Target, ethyl tert-butyl ether degradation protein EthD from Pseudomonadota: MINLTVLYPQPDDVEKFESDYADHIKLFHKRTGLPNDVKPYTVTRFAHGPQGKPPYYLMFSMPFDSAEALELAMTSPGMQAVAADVNRISTWGAPTVLIGQSD

Starting minibinder: SEEEEEELERRLREILRRVGRRARGDPVAMALVRFAAANLRTKWWAVIQAMFWLKEHGYATQEENDEFARAFHRLRQLVRARR

Every structure and effect described here is a prediction, and none comes from measurement.

## Step 1: p.Phe52Tyr and p.Arg70Tyr

Our model estimates that p.Phe52Tyr with p.Arg70Tyr greatly diminishes binding. In the binder's third helix, Phe52 lies against target Arg31, Thr32 and Gly33. Tyrosine gives up Arg31 and hydrogen-bonds to the backbone of target Lys30.

In the fourth helix, Arg70 rests along the target loop at Pro35, Asp37 and Val38, forming a salt bridge with Asp37. Tyrosine keeps these neighbors but offers only a neutral hydrogen bond, a plausible source of the loss. The starting design stays.

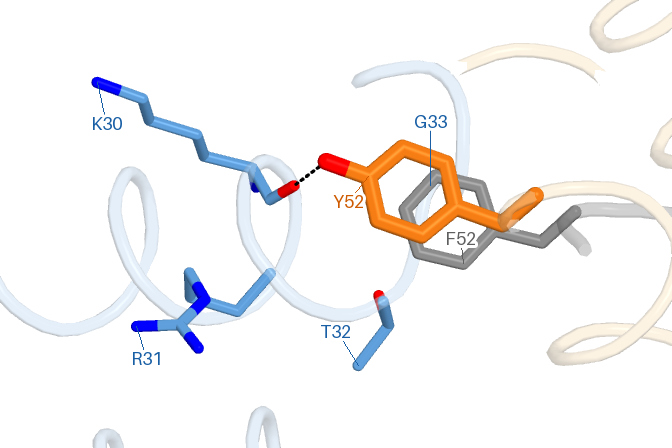
The p.Phe52Tyr mutation, with the old side chain in gray, the new one in orange and target Lys30 to Gly33 in blue. In every panel, a dashed line is a polar contact in that particular model; the text follows the consensus of the predictions, so the two can differ.

## Step 2: p.Lys43Val and p.Arg70Ile

Modeling suggests that, with p.Lys43Val and p.Arg70Ile, the binder loses much of its affinity. Lys43, in a binder loop, has no stable partner, and valine only grazes target Leu72. Ile70, short and uncharged, forfeits the salt bridge and merely brushes target Pro35 and Val38. Binder Trp45 also leaves target Met62, and binder Gln49 loses its hydrogen bond to the backbone of target Thr32. Both mutations are dropped.

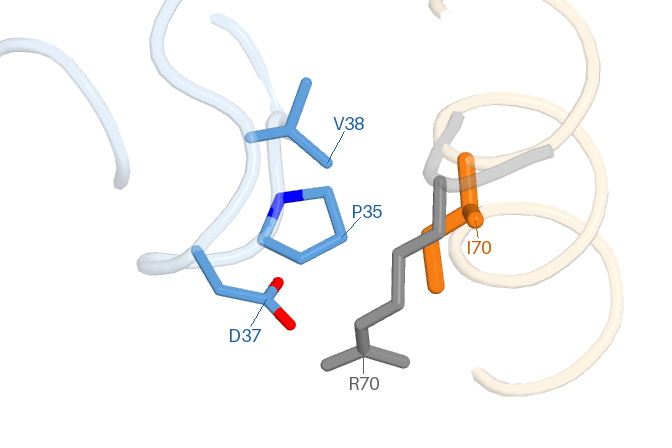
The p.Arg70Ile mutation beside target Pro35, Asp37 and Val38.

## Step 3: p.Trp44Phe and p.Arg76His

The model suggests that p.Trp44Phe with p.Arg76His leaves affinity higher than before. In the third helix, Phe44 covers target Pro40 as tryptophan did, with a smaller ring. In the fourth, His76 trades a salt bridge with target Asp65 for a faint contact.

The gain may arise nearby, where binder Trp45 now reaches target Phe28 and Pro40, and binder Gln49 moves its hydrogen bond from target Thr32 to Ser76. The smaller side chains perhaps let the binder settle more closely, though neither can be credited alone. This becomes the best design so far.

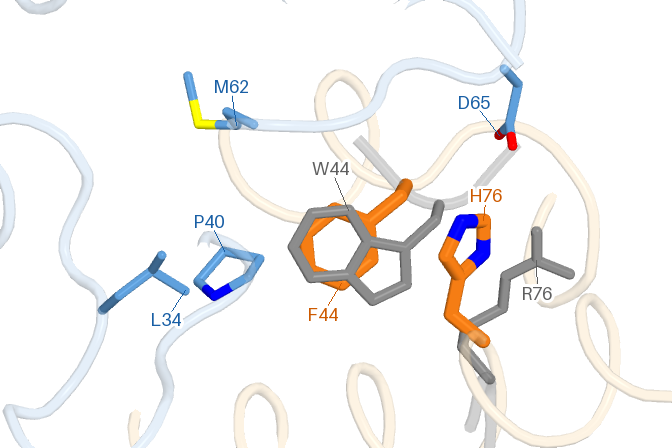
The p.Trp44Phe and p.Arg76His mutations with target Leu34, Pro40, Met62 and Asp65.

## Step 4: p.Phe52Tyr and p.Asp66Asn

The variant with p.Phe52Tyr and p.Asp66Asn looks, in the model, like a worse binder than the best design so far. Tyr52 keeps target Thr32 and Gly33 and again bonds to the backbone of target Lys30. In the fourth helix, Asn66 sits against target Pro35 as aspartate did, without the charge. The contacts do not explain the decline, but they show that an added hydrogen bond need not bring a gain. The step 3 design stays.

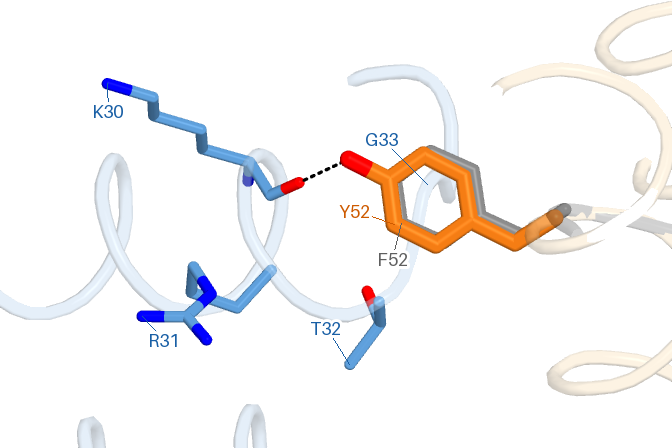
The p.Phe52Tyr mutation near target Lys30, Arg31, Thr32 and Gly33.

## Step 5: p.Thr42Asn and p.Arg70Tyr

Here p.Thr42Asn with p.Arg70Tyr lowers predicted binding. Thr42, in a binder loop, only skims target Asp65, and asparagine finds no lasting partner. Tyr70 preserves the packing against target Pro35 and Val38 but again reduces the Asp37 salt bridge to a hydrogen bond. Since the loop has so little contact to lose, the missing charge seems the likelier cause. Neither mutation is kept.

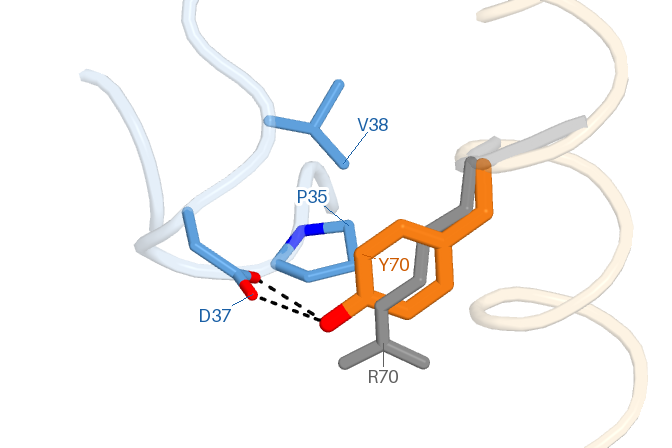
The p.Arg70Tyr mutation against target Pro35, Asp37 and Val38.

## Step 6: p.Arg70Leu and p.Arg80Gln

Our model estimates that p.Arg70Leu with p.Arg80Gln sharply diminishes binding. Of the arginine's target partners, Leu70 retains only Val38. Farther along the fourth helix, Arg80 lies against target Met1 and Pro63 and forms a salt bridge with target Asp65. Glutamine keeps Met1, loses Pro63 and meets Asp65 with a hydrogen bond. Removing the positive partners of both aspartates probably accounts for the drop, and the pair is discarded.

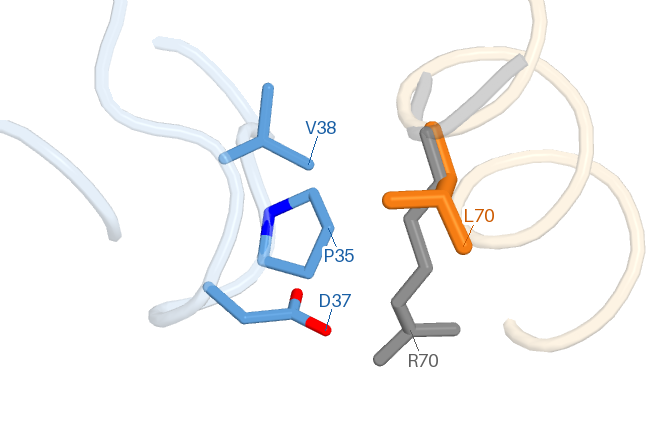
The p.Arg70Leu mutation facing target Pro35, Asp37 and Val38.

## Step 7: p.Thr42Ile and p.Phe44Val

Modeling suggests that, with p.Thr42Ile and p.Phe44Val, the binder loses affinity. Ile42 grazes target Asp65 much as threonine did. Val44 leaves target Pro40 for Asp65, contacting it and bonding to it through the binder's backbone.

Binder Trp45 gains target Met79 but loses Phe28, Leu34 and Pro40, while binder Gln49 regains the backbone of target Thr32. Aromatic rings stack well on proline, so a ring at position 44 may hold this region in place. The step 3 design stands.

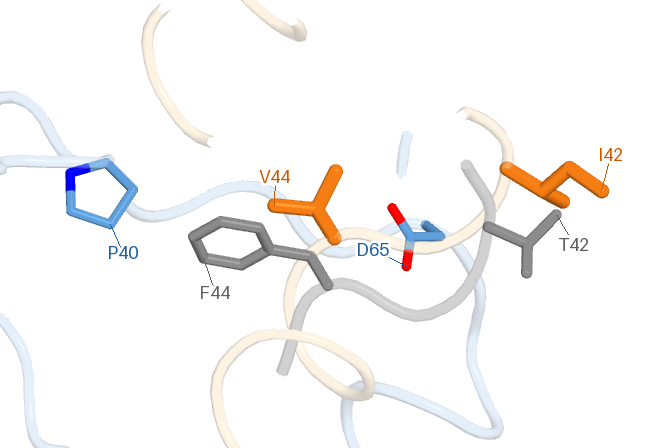
The p.Phe44Val and p.Thr42Ile mutations near target Pro40 and Asp65.

## Step 8: p.Phe44Leu and p.Asn65Ala

The model suggests that p.Phe44Leu with p.Asn65Ala leaves affinity far lower than before. Like valine, Leu44 abandons target Pro40, and the binder's backbone at positions 43 and 44 bonds to target Asp65. Binder Trp45 exchanges target Leu34 and Pro40 for Met79, and binder Gln49 switches from target Ser76 back to Thr32.

In the fourth helix, binder Asn65 hydrogen-bonds to the backbone of target Gly33, which alanine's methyl group cannot do. Losing that bond may compound the loss of the ring. Both mutations are set aside.

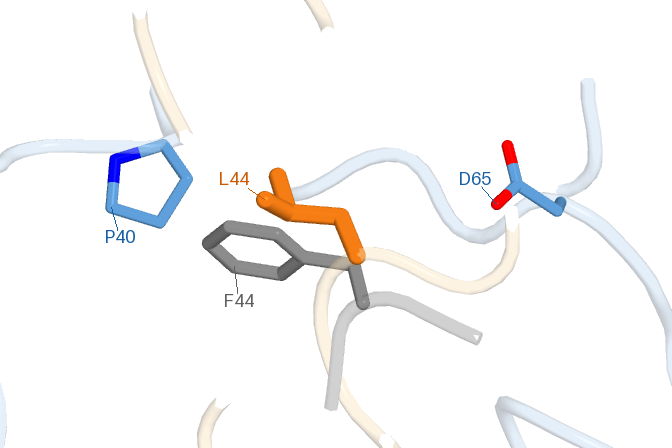
The p.Phe44Leu mutation with target Pro40 and Asp65.

## Step 9: p.Phe52Ile and p.Ala69Ser

The variant with p.Phe52Ile and p.Ala69Ser looks like a much worse binder in the prediction. Ile52 holds target Thr32 but loses Gly33. Glycine leaves its backbone exposed, a surface that a flat ring may cover better than a branched chain. In the fourth helix, Ser69 keeps alanine's contact with target Pro35 but brings a polar hydroxyl to that nonpolar ring. Either change could matter, and neither is carried forward.

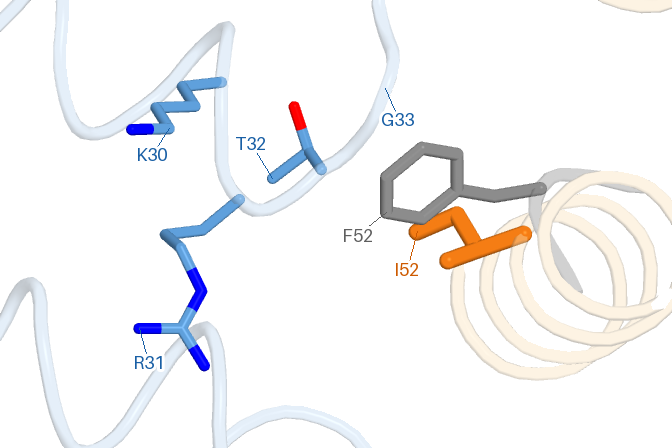
The p.Phe52Ile mutation beside target Lys30 to Gly33.

## Step 10: p.His76Trp and p.Val79Arg

Here p.His76Trp with p.Val79Arg keeps predicted binding about steady. Where histidine only skims target Asp65, Trp76 hydrogen-bonds to it and leans on target Pro63. Position 79, also in the binder's fourth helix, makes no stable contact as valine or arginine. Meanwhile binder Trp45 loses target Ala73 and binder Gln49 loses target Ser76, so gains and losses may cancel. The step 3 design remains the best so far.

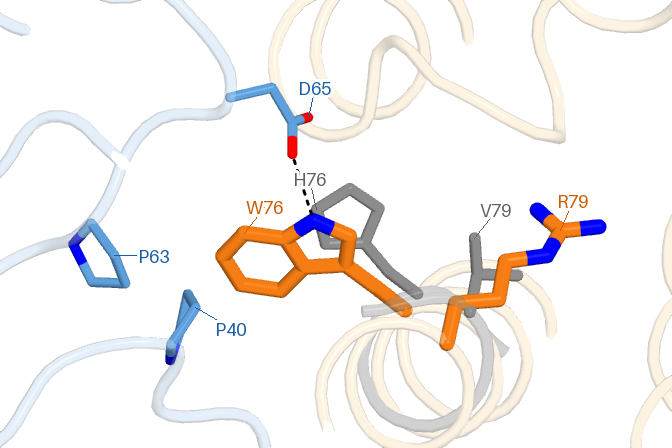
The p.His76Trp and p.Val79Arg mutations with target Pro40, Pro63 and Asp65.

## Step 11: p.Phe52Gln and p.Arg70Leu

Our model estimates that p.Phe52Gln with p.Arg70Leu severely diminishes binding. Flexible, polar Gln52 only brushes the target from Lys30 to Gly33, where the ring sat firmly on Thr32 and Gly33. Leu70 again keeps target Val38 but loses Pro35 and the Asp37 salt bridge. Loosening neighboring patches together probably explains the size of the drop. The pair is dropped.

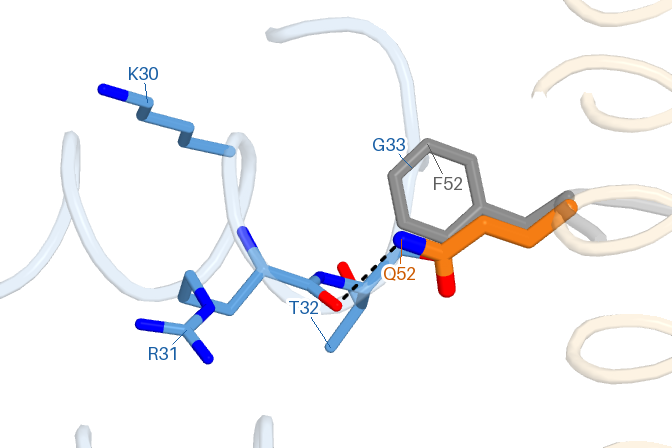
The p.Phe52Gln mutation near target Lys30 to Gly33.

## Step 12: p.Ile48Val and p.Asp66Glu

Modeling suggests that, with p.Ile48Val and p.Asp66Glu, the binder roughly retains its affinity. In the third helix, Val48 is a carbon smaller than isoleucine and still meets target Leu34. Glu66 is a carbon longer than aspartate and keeps both the charge and the contact with target Pro35. These sites seem to tolerate small size changes that preserve their chemistry. With no clear gain, the step 3 design stays.

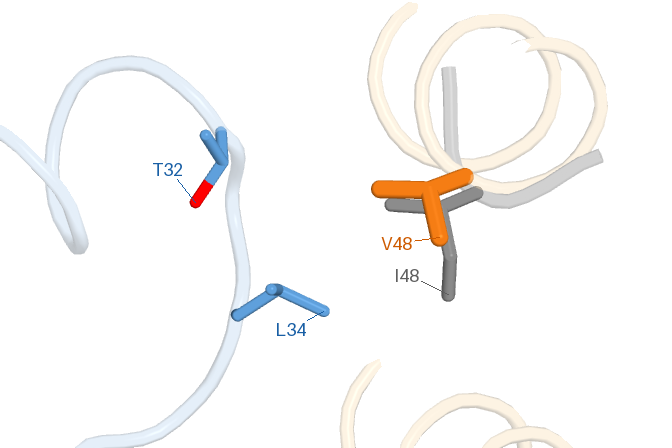
The p.Ile48Val mutation beside target Thr32 and Leu34.

## Step 13: p.Ile48Tyr and p.Arg70Tyr

The model suggests that p.Ile48Tyr with p.Arg70Tyr leaves affinity much lower than before. Tyr48 still contacts target Leu34, but its bulk may displace its neighbors. Binder Trp45 loses target Pro40, binder Gln49 shifts from target Ser76 to Thr32, and the backbone of binder Phe44 bonds to target Asp65. This resembles the rearrangement in step 8. Tyr70 also lacks the salt bridge to target Asp37, so the cost cannot be assigned to position 48 alone. Neither mutation is kept.

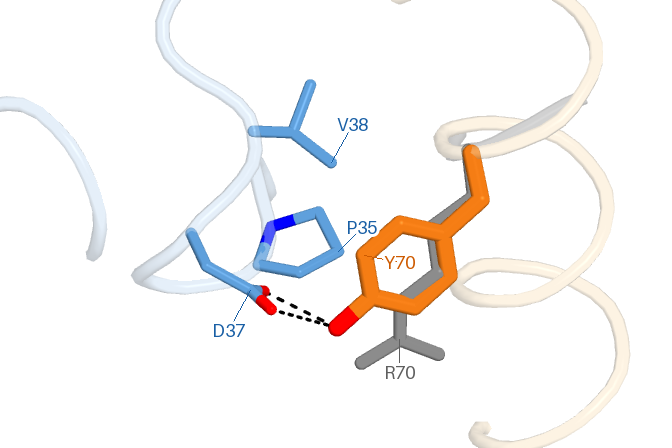
The p.Arg70Tyr mutation with target Pro35, Asp37 and Val38.

## Step 14: p.Ile48Asp and p.Ala69Ile

The variant with p.Ile48Asp and p.Ala69Ile looks like a far worse binder, and the model cannot place it reliably on the target. Only the old contacts can guide an explanation. Aspartate would put a charge against hydrophobic target Leu34, and isoleucine might crowd target Pro35 where a small alanine fits. Both mutations are discarded.

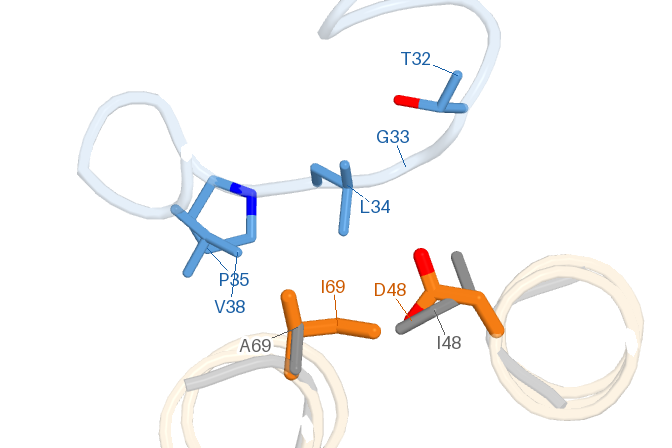
The p.Ile48Asp and p.Ala69Ile variant laid onto the earlier design's pose, with target Thr32 to Pro35 and Val38.

## Step 15: p.Gln49Leu and p.Phe72Leu

Here p.Gln49Leu with p.Phe72Leu raises predicted binding. In the third helix, Leu49 gives up glutamine's hydrogen bond to target Ser76 and settles against target Thr32, while binder Trp45 gains target Met79. Glutamine has switched partners between variants, so its bond may be worth less than nonpolar packing here.

Binder position 72, in the fourth helix, makes no stable target contact before or after, though an indirect effect is possible. Both mutations enter the new best design so far.

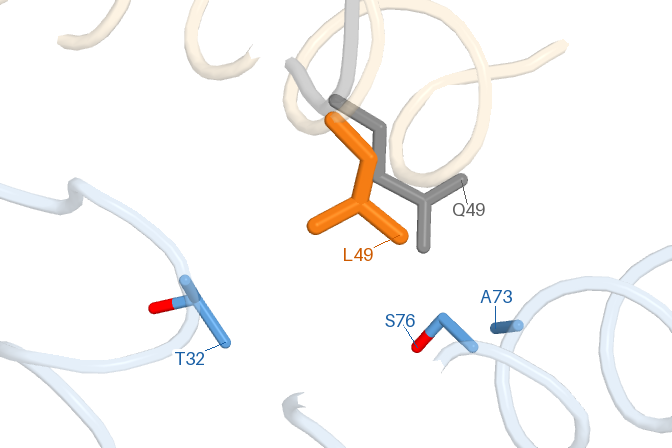
The p.Gln49Leu mutation among target Thr32, Ala73 and Ser76.

## Step 16: p.Lys43Arg and p.Arg70Ser

Our model estimates that p.Lys43Arg with p.Arg70Ser diminishes binding. Binder position 43 merely exchanges a light touch on target Asp65 for one on target Leu72. Ser70 is too short to span the target loop, losing Pro35 and the Asp37 salt bridge and only grazing Val38. That is the more likely cause, and the step 15 design stays.

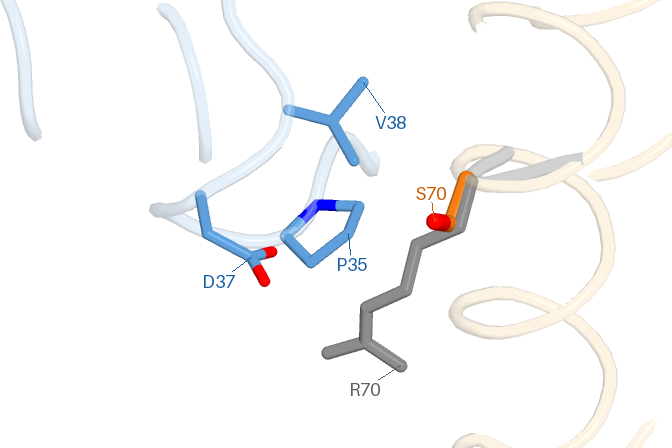
The p.Arg70Ser mutation opposite target Pro35, Asp37 and Val38.

## Step 17: p.Leu49Phe and p.Phe52His

Modeling suggests that, with p.Leu49Phe and p.Phe52His, the binder keeps about the same affinity. Phe49 holds target Thr32 and extends to target Leu72, Ala73 and Ser76. His52 loses target Arg31, but its flat ring still covers Thr32 and Gly33. Both changes may be tolerated, or broader packing at 49 may offset a cost at 52. The step 15 design is retained.

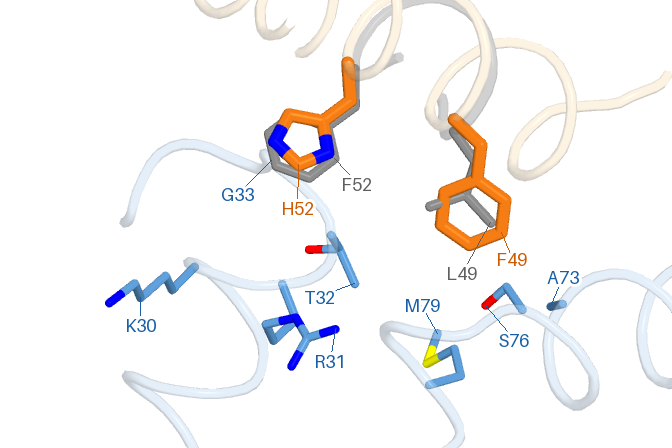
The p.Phe52His and p.Leu49Phe mutations with target Lys30 to Gly33, Ala73, Ser76 and Met79.

## Step 18: p.Lys43Arg and p.Arg70Ala

The model suggests that p.Lys43Arg with p.Arg70Ala leaves affinity lower than before. Arg43 skims target Asp65 just as lysine does. Ala70, like serine, loses target Pro35 and Asp37 and hardly reaches Val38. With so little changing in the binder's loop, the result again points to the long, charged side chain at position 70. The pair is set aside.

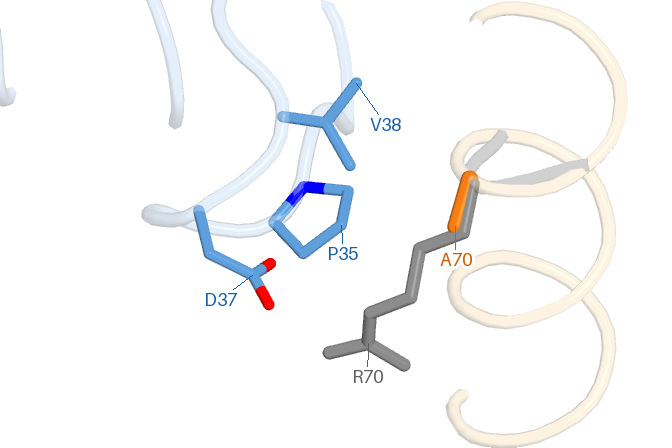
The p.Arg70Ala mutation facing target Pro35, Asp37 and Val38.

## Step 19: p.Thr42Asn and p.Phe52Gln

The variant with p.Thr42Asn and p.Phe52Gln looks, by prediction, like a worse binder than the best design so far. Asn42 keeps threonine's faint contact with target Asp65. Gln52 stays on target Thr32 and Gly33 and hydrogen-bonds to the backbone of target Arg31, but binder Leu49 loses Thr32. The polar bond apparently does not make up for the ring and the packing beside it. Neither mutation is kept.

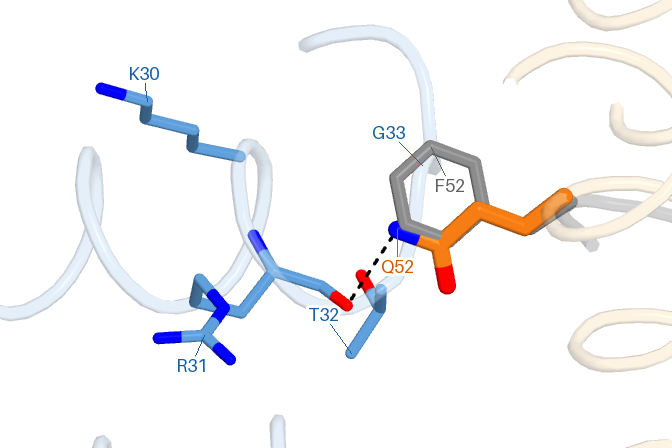
The p.Phe52Gln mutation alongside target Lys30, Arg31, Thr32 and Gly33.

## The resulting design

The best design overall comes from step 15 and carries p.Trp44Phe, p.Gln49Leu, p.Phe72Leu and p.Arg76His. It is predicted to bind better than the starting design, and its interface is modeled with confidence.

Its sequence: SEEEEEELERRLREILRRVGRRARGDPVAMALVRFAAANLRTKFWAVILAMFWLKEHGYATQEENDEFARALHRLHQLVRARR

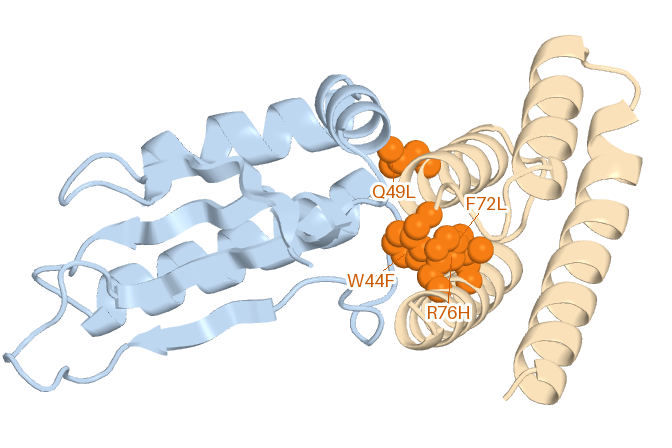
The whole final complex, with the target in pale blue, the binder in pale orange and the side chains that differ from the start as orange spheres.

On the binder's third helix, the predictions favor a largely nonpolar face. Trp45, never itself mutated, sits at its center among target Phe28, Thr32, Leu34, Pro40, Met62, Phe64, Ala73 and Met79. Around it, they favor phenylalanine at 44 on target Pro40, isoleucine or valine at 48 on Leu34, a hydrophobic side chain at 49 on Thr32, and phenylalanine, or possibly histidine, at 52 over Arg31 to Gly33.

On the fourth helix, the most consistent preference is for Arg70, which lies along the target loop and pairs with Asp37. Every variant lacking it is predicted to bind worse, although each carries a second mutation. The favored design also has Asn65 bonded to target Gly33, Asp66 and a small Ala69 against Pro35, and His73 against Val38 and Pro40. Binder Arg80 and the terminal Arg83 form salt bridges with target Asp65.

The predictions argue against an aliphatic residue at binder position 44, bulk or charge at 48, a larger or polar residue at 69, and removing the charge at 70 or 80, with the caveat that all were tried in pairs. Above all, they disfavor trading close packing or the Asp37 salt bridge for a new hydrogen bond.